# Designing a minibinder against a Deinococcus response regulator

The target is a response regulator from Deinococcus, possibly a single domain of it.

Target sequence: MTMYTGTLDAPLRHTPPILLVEDGGAMRTLQRFLLQREGWPLLECRDLADARAVLATTTPALVILDVKLPSGSGLELLPLIDRSRTRVLVMSGAAAEADLAPGVADAFLAKPFELSTFTALIEQLTN

Starting binder: QYVKISKKDYEELKALAEEKIREFKNKKDVKKEDVEEYRYLLESLRSAKPDDGVVYFFLFDELR

Predicted starting complex, target first:
């Protein structure tokens, strides 16, 4: 597992990490930049298998998952997440969000999105 | 898909991507996937259309 720390950013937080489940290289790199700038410890996964392995051994503060992954739906991870300890942000296209049952996640972020909205949601979910 | 960022964030992200690509040229054990991630991001940023102090750019999806 790879854990990143920011270099141009707020001091490193002493909290459980954020788990980022995103297979898109450009999107994942953008999200890494934003999260590292705020000092969050990160664990990054590109597919469901890696994410399941991480969740089996780590309790993140927040899981950011994309609904659409090459190996299946990121929503398949939800039963593995202890919602009493871990918050969930689901990222999706707007149409996919409409199909989600209420209470499935702690927040939703439709693509396309503003970076300021992403940052604000992370702060809300981690306080 | 469009992403909206401040001009400051755009310049920082572009500089980061450029710096990482330069670093990768000087190393032999860099994973190809890691290089491509920054190349795709930089390509996305270079297609950006700045407007009134805000930058919009397309992010390439998981696969091109």
């Amino acid at each position: 597992m790879t854990m990143y720390t920011g270099t141009l950013d707020a001091p490193l937080r002493h909290t459980p990490p954020i788990l980022l489940v995103e297979d898109g290289g450009a999107m994942r790199t953008l999200q890494r930049f934003l999260l590292q700038r705020e000092g969050w410890p990160l664990l990054e996964c590109r597919d469901l298998a890696d994410a399941r392995a991480v969740l089996a051994t780590t309790t993140p503060a927040l899981v950011i998952l994309d609904v659409k992954l090459p190996s299946g739906s990121g929503l398949e991870l939800l039963p593995l997440i202890d919602r009493s300890r871990t918050r969930v942000l689901v990222m999706s296209g707007a149409a996919a969000e409409a199909d989600l049952a209420p209470g499935v996640a702690d927040a939703f972020l439709a693509k396309p999105f503003e970076l300021s909205t992403f940052t604000a949601l992370i702060e809300q979910l981690t306080n | 898909q469009y992403v909206k960022i401040s001009k400051k964030d755009y310049e920082e992200l572009k500089a980061l991507a450029e710096e990482k690509i330069r670093e990768f040229k000087n190393k032999k054990d860099v994973k190809k996937e890691d290089v491509e991630e920054y190349r795709y991001l930089l390509e996305s940023l270079r297609s950006a259309k700045p407007d009134d102090g805000v930058v919009y750019f397309f992010l390439f999806d998981e696969l091109r």

All structures and outcomes here were computed, and no binding was measured.

## 1. D9->N + S44->A + E62->D

Binder D9 formed a salt bridge with target R37, while S44 and E62 had no stable contacts. The design scored below the starting binder, which remained the incumbent. No reliable binding pose emerged. Neutral asparagine cannot keep the charge pair, which may explain the loss.

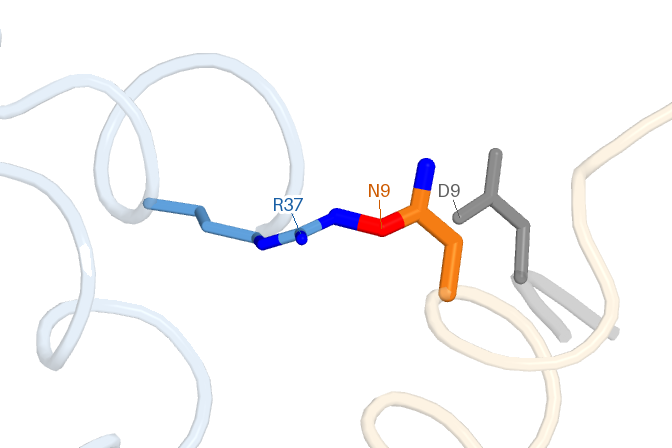
D9->N near target R37, with the old side chain gray, the new one orange and target residues blue. The close-ups each come from a single predicted structure, whose polar contacts are dashed; the discussion ignores those that don't recur across predictions.

## 2. Q1->W + E12->F + E37->D + L41->W

Binder Q1 grazed target K111, and E12 grazed target F33 and R37. Binder E37 lay against target G25 and paired with R28 and R32, while L41 rested on target T29. This combination scored below the incumbent. Its pose was uncertain, but a shorter acid might fall short of the arginines, and tryptophan might crowd position 41.

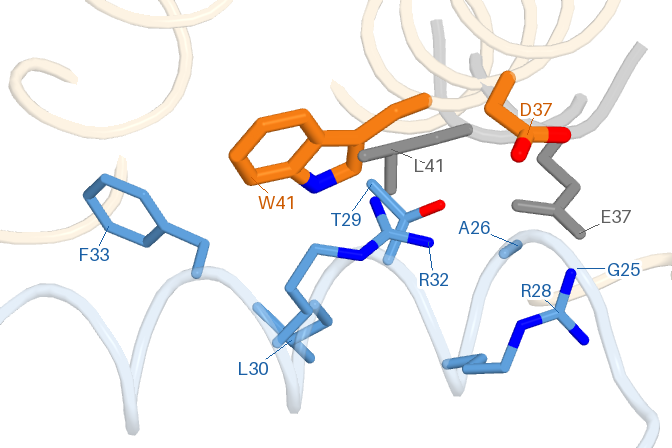
E37->D and L41->W with target G25, R28, T29 and R32.

## 3. D9->P + D34->E + Y38->F + L41->Y

Binder D9 paired with target R37, D34 brushed target R46, and Y38 and L41 both contacted target T29. The result was a score below the incumbent's, again without a dependable pose. Proline removes the charge and can disrupt a helix, though another aromatic ring at position 41 was also suspect.

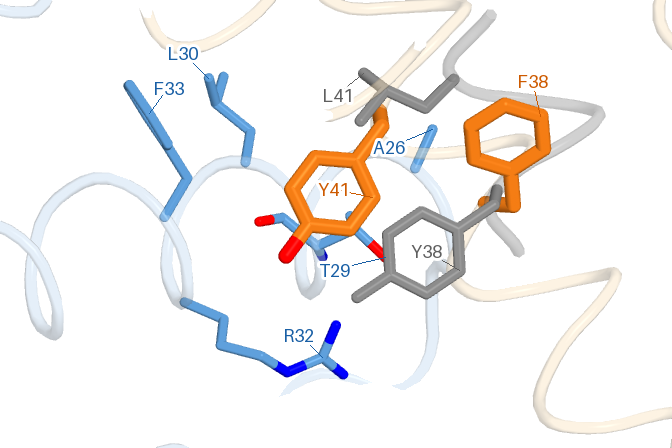
L41->Y and Y38->F, overlaid on the earlier pose, near target T29, L30 and R32.

## 4. Q1->D + I5->M + L16->W + L41->M

Binder Q1 grazed target K111, while I5, L16 and L41 rested on target L115, F33 and T29, respectively. The design scored far above the incumbent and replaced it.

The pose shifted. Binder W16 spread across target L8, T29, R32 and F33 and hydrogen-bonded to target D9, while M41 reached target A26, T29 and L30. Binder D1 settled against target K111, M5 kept target L115, and E37 left target G25. The broad indole and flexible methionine probably covered the target's helical face more fully, although no replacement was tested alone.

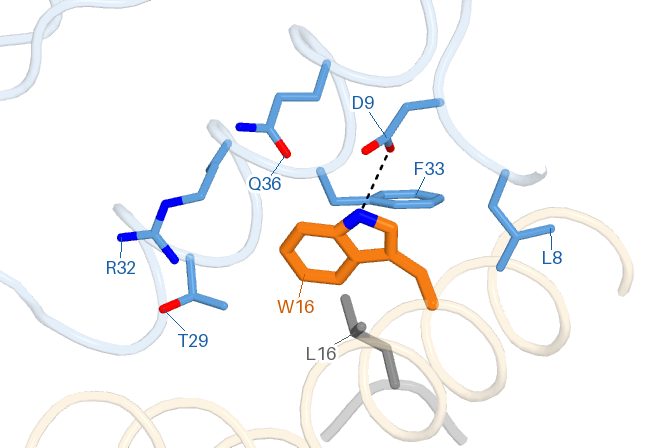
L16->W among target L8, D9, T29, R32 and F33.

## 5. D1->L + K4->L + L13->E

Binder D1 contacted target K111, and L13 contacted target F33. Binder K4 lay along target E114, forming a salt bridge with it and backbone hydrogen bonds with F113 and L115. The score fell far below the incumbent's, and no trustworthy pose remained. Placing a charge against the ring of target F33 was a plausible cause.

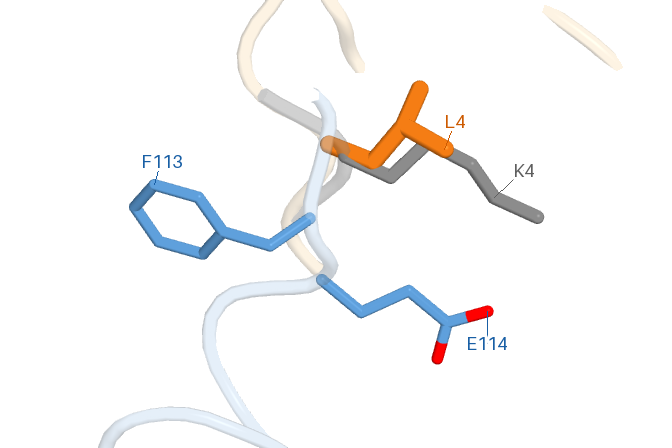
K4->L, overlaid on the earlier pose, beside target F113 and E114.

## 6. K4->H + M5->V + E37->Q + Y38->W

Binder K4 bonded to target F113, E114 and L115, and M5 rested on target L115. Binder E37 paired with target R32, while Y38 hydrogen-bonded to that arginine and contacted target T29. This design scored far below the incumbent. The complex could not be modelled with confidence, perhaps because both polar partners of target R32 changed at once.

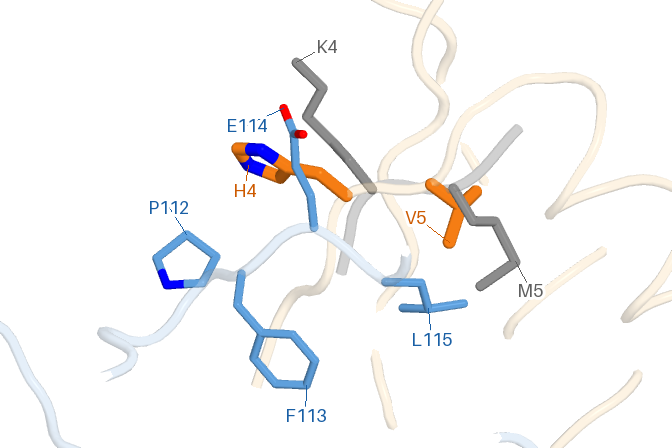
K4->H and M5->V along target P112, F113, E114 and L115.

## 7. K4->M + I21->V + K27->D

Binder K4 held its salt bridge to target E114 and its backbone bonds, whereas I21 and K27 had no lasting contacts. Scoring above the incumbent, this design took its place.

Binder M4 kept the backbone bonds and lay across target P112, F113 and E114, while the other replacements made no stable contact. Wider nonpolar contact may have outweighed the lost salt bridge.

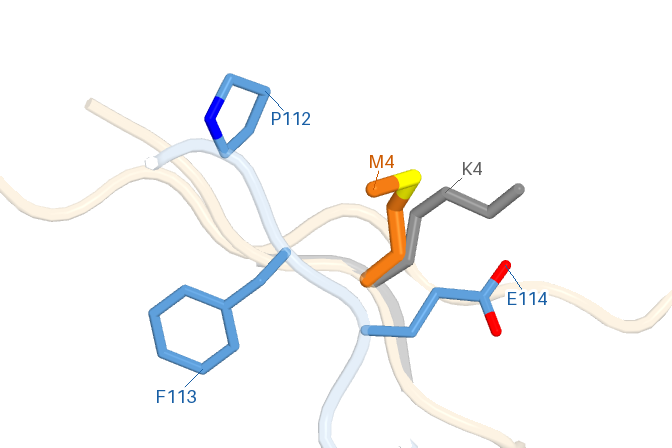
K4->M against target P112, F113 and E114.

## 8. V3->I + E12->M + Y38->F + Y40->I

Binder V3 nestled among target L30, F113 and L115, and E12 contacted target F33 and paired with R37. Binder Y38 touched target T29 and hydrogen-bonded to R32, while Y40 grazed target A26. The design came in far below the incumbent.

Binder I3 retained only target L30, and neighboring M4 lost target P112 and F113, including the backbone bond to F113. The larger side chain may have pried the strand away. The salt bridge at binder position 12 and the hydrogen bond at 38 also vanished. New contacts from binder D1 to target M27 and binder E37 to target G25 evidently did not compensate.

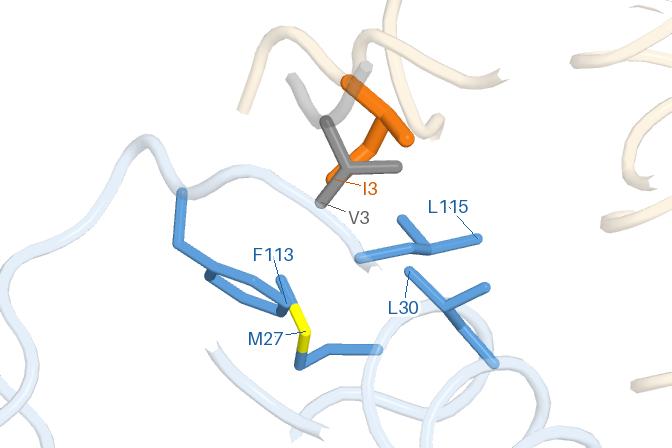
V3->I among target M27, L30, F113 and L115.

## 9. L13->Y + E19->I + D61->P + L63->R

Binder L13 rested on target L30 and F33, E19 brushed target L8, and L63 had no stable partner. Binder D61 contacted target G24 and hydrogen-bonded to the backbone of A26. Together, the replacements scored far below the incumbent.

Binder Y13 kept leucine's contacts and added a hydrogen bond to the target L30 backbone, and I19 reached target Y4, while P61 disengaged. Binder E37 traded its salt bridge with target R32 for a hydrogen bond to T29, and M41 lost target L30. Tyrosine's bulk may have displaced these neighbors.

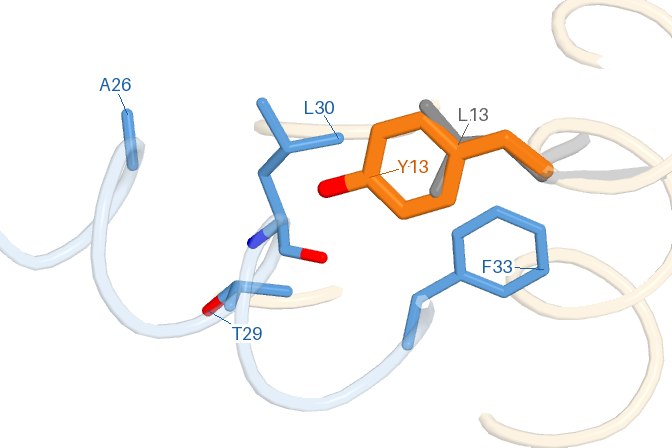
L13->Y near target T29, L30 and F33.

## 10. W16->A + E19->V + R22->I

Binder W16 covered target L8, T29, R32 and F33 and bonded to target D9. Binder E19 grazed target L8, and R22 had no stable contact. The design scored below the incumbent.

Binder A16 touched only target F33 and R37. Binder K20, Y38 and M41 gained contact with target F33, but E12 lost it, and both binder D9 and E12 lost their salt bridges to target R37. Removing the indole probably let the interface rearrange.

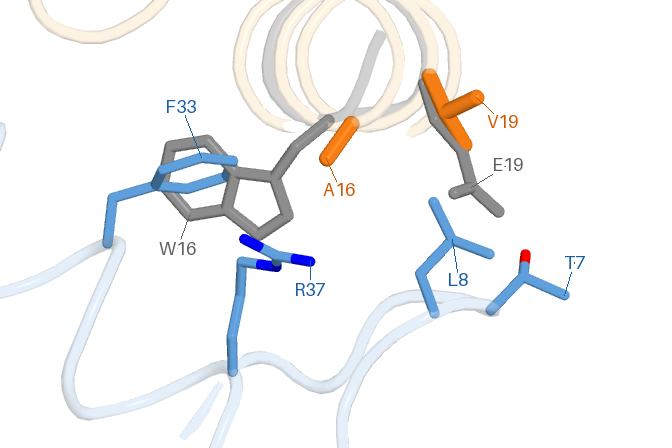
W16->A and E19->V near target L8, F33 and R37, with the old binder overlaid on the new pose.

## 11. D1->E + E12->M + D61->A

Binder D1 grazed target K111, E12 engaged target F33 and R37, and D61 engaged target G24 and A26. The score landed below the incumbent's.

Binder E1 gained a salt bridge to target K111 but approached the like-charged target D66. Binder M12 kept only target F33, and A61 lost its contacts. As in design 8, giving up the charge pair with target R37 was a likely cost.

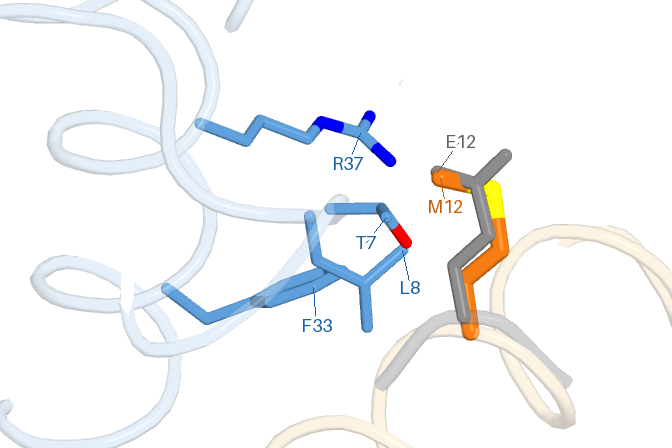
E12->M near target F33 and R37.

## 12. D1->Q + M4->K + D27->K + F60->L

Binder D1 brushed target K111, M4 spanned target P112 through E114, and D27 and F60 lacked stable contacts. This design scored below the incumbent.

Binder Q1 contacted target K111, and K4 regained the salt bridge to target E114 but lost methionine's wider packing. This supported the reading of design 7, although position 27 had also changed both times.

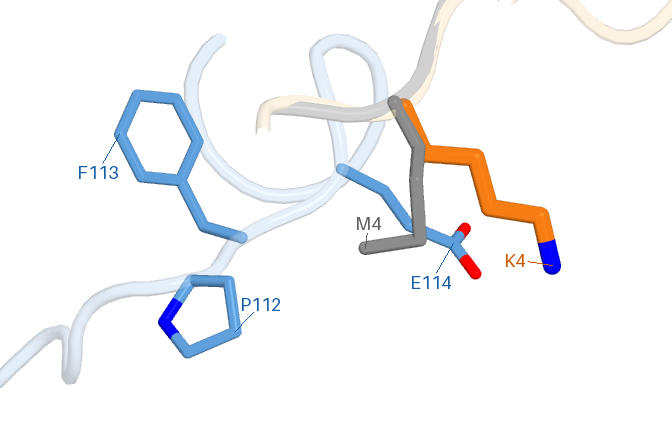
M4->K beside target P112, F113 and E114.

## 13. V3->A + E12->L + D61->N

Binder V3 sat among target L30, F113 and L115, E12 engaged target F33 and R37, and D61 engaged target G24 and A26. The combination yielded a score below the incumbent's.

Binder A3 reached only target F113, L12 kept only target F33, and N61 had no stable contact. With design 8, this suggested a pocket sized for valine, though both designs also removed the acid at position 12.

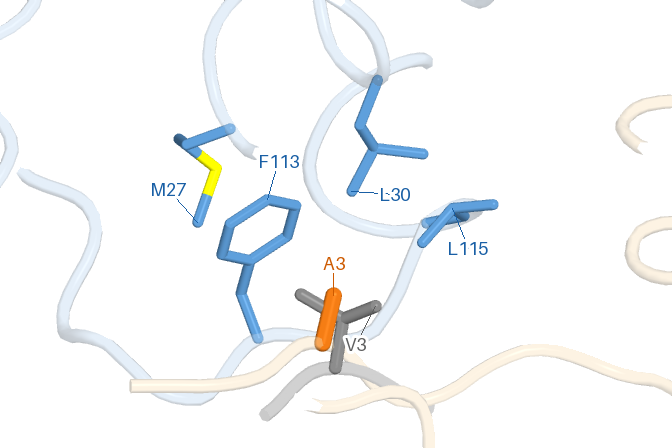
V3->A among target M27, L30, F113 and L115.

## 14. Y2->F + L59->P + D61->N

Binder Y2 rested on target P112, L59 on target A26 and M27, and D61 on target G24, with a hydrogen bond to A26. The design scored about level with the incumbent, which was retained.

Binder F2 and P59 preserved their predecessors' contacts, while N61 disengaged. Binder D1 and F57 gained target K111 and L30, respectively, and M4 lost target P112. The contacts of binder D61 thus seemed dispensable or readily offset, shifting suspicion to the other replacements in designs 9, 11 and 13.

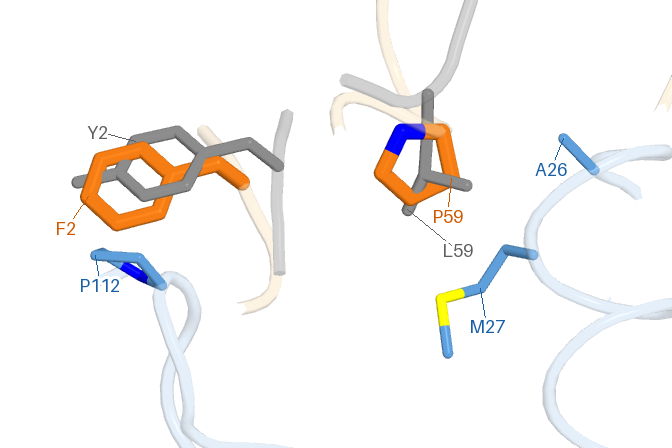
L59->P and Y2->F with target A26, M27 and P112.

## 15. D1->E + Y40->N + F57->L + L63->P

Binder D1 grazed target K111 and Y40 grazed target A26, while F57 and L63 had no stable contacts. This design scored above the incumbent and was carried forward.

Binder E1 formed a salt bridge with target K111, probably thanks to its longer reach, and the other new residues made no lasting contact. The same replacement had appeared in design 11, where the loss of binder E12 may have masked any benefit.

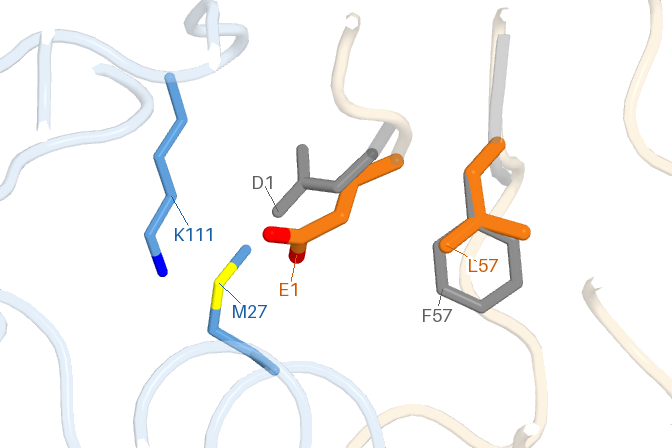
D1->E and F57->L, with target M27 and K111.

## 16. Y10->K + F24->L + S44->N

None of binder Y10, F24 or S44 had a stable contact with the target. The score rose above the incumbent's, and all three replacements were kept. Only binder N44 approached the target, brushing A26, so the contacts did not explain the gain.

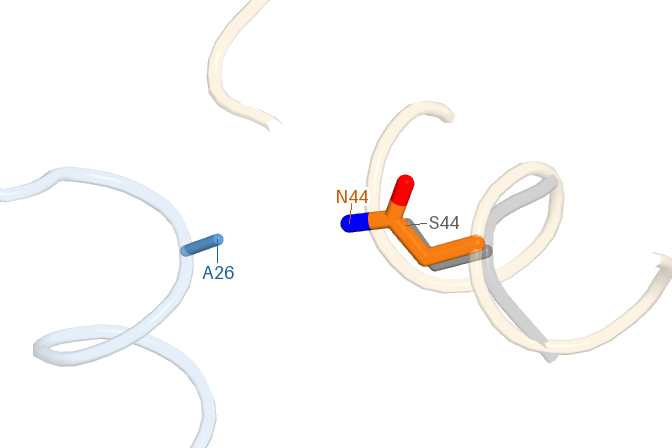
S44->N near target A26.

## What the predictions favor

Design 16 was the best overall, scoring far above the starting binder with a confidently predicted interface. It accumulated the replacements of designs 4, 7, 15 and 16.

Final binder: EYVMMSKKDKEELKAWAEEKVRELKNDKDVKKEDVEEYRNMLENLRSAKPDDGVVYLFLFDEPR

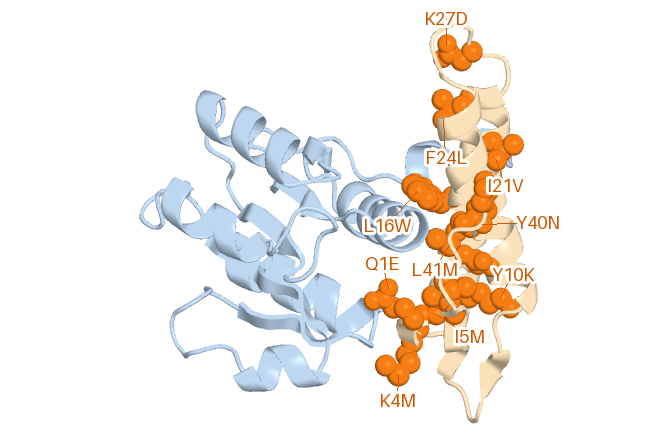
The final complex, with the target pale blue, the binder pale orange and side chains that differ from the start as orange spheres.

Along target P112 to L115, the predictions favored a binder strand held by backbone hydrogen bonds, with an aromatic ring at position 2, valine at 3 and methionines at 4 and 5. On the target helix spanning A26 to F33, they favored tryptophan at binder position 16, leucine at 13, flexible methionine at 41 and a nonpolar residue at 59. Binder Y38 added a hydrogen bond to target R32.

Around this core, the models favored acids facing the target's basic residues: binder E1 for target K111, binder D9 and E12 for target R37, and binder E37 for target R28, R32 and R46.

Because replacements always came in groups, the warnings are inferences. The predictions argued against removing the acids at binder positions 9 and 12, shortening or neutralizing the one at 37, resizing V3, shrinking W16, replacing Y38, putting charge or bulk at 13, or placing an aromatic ring at 41.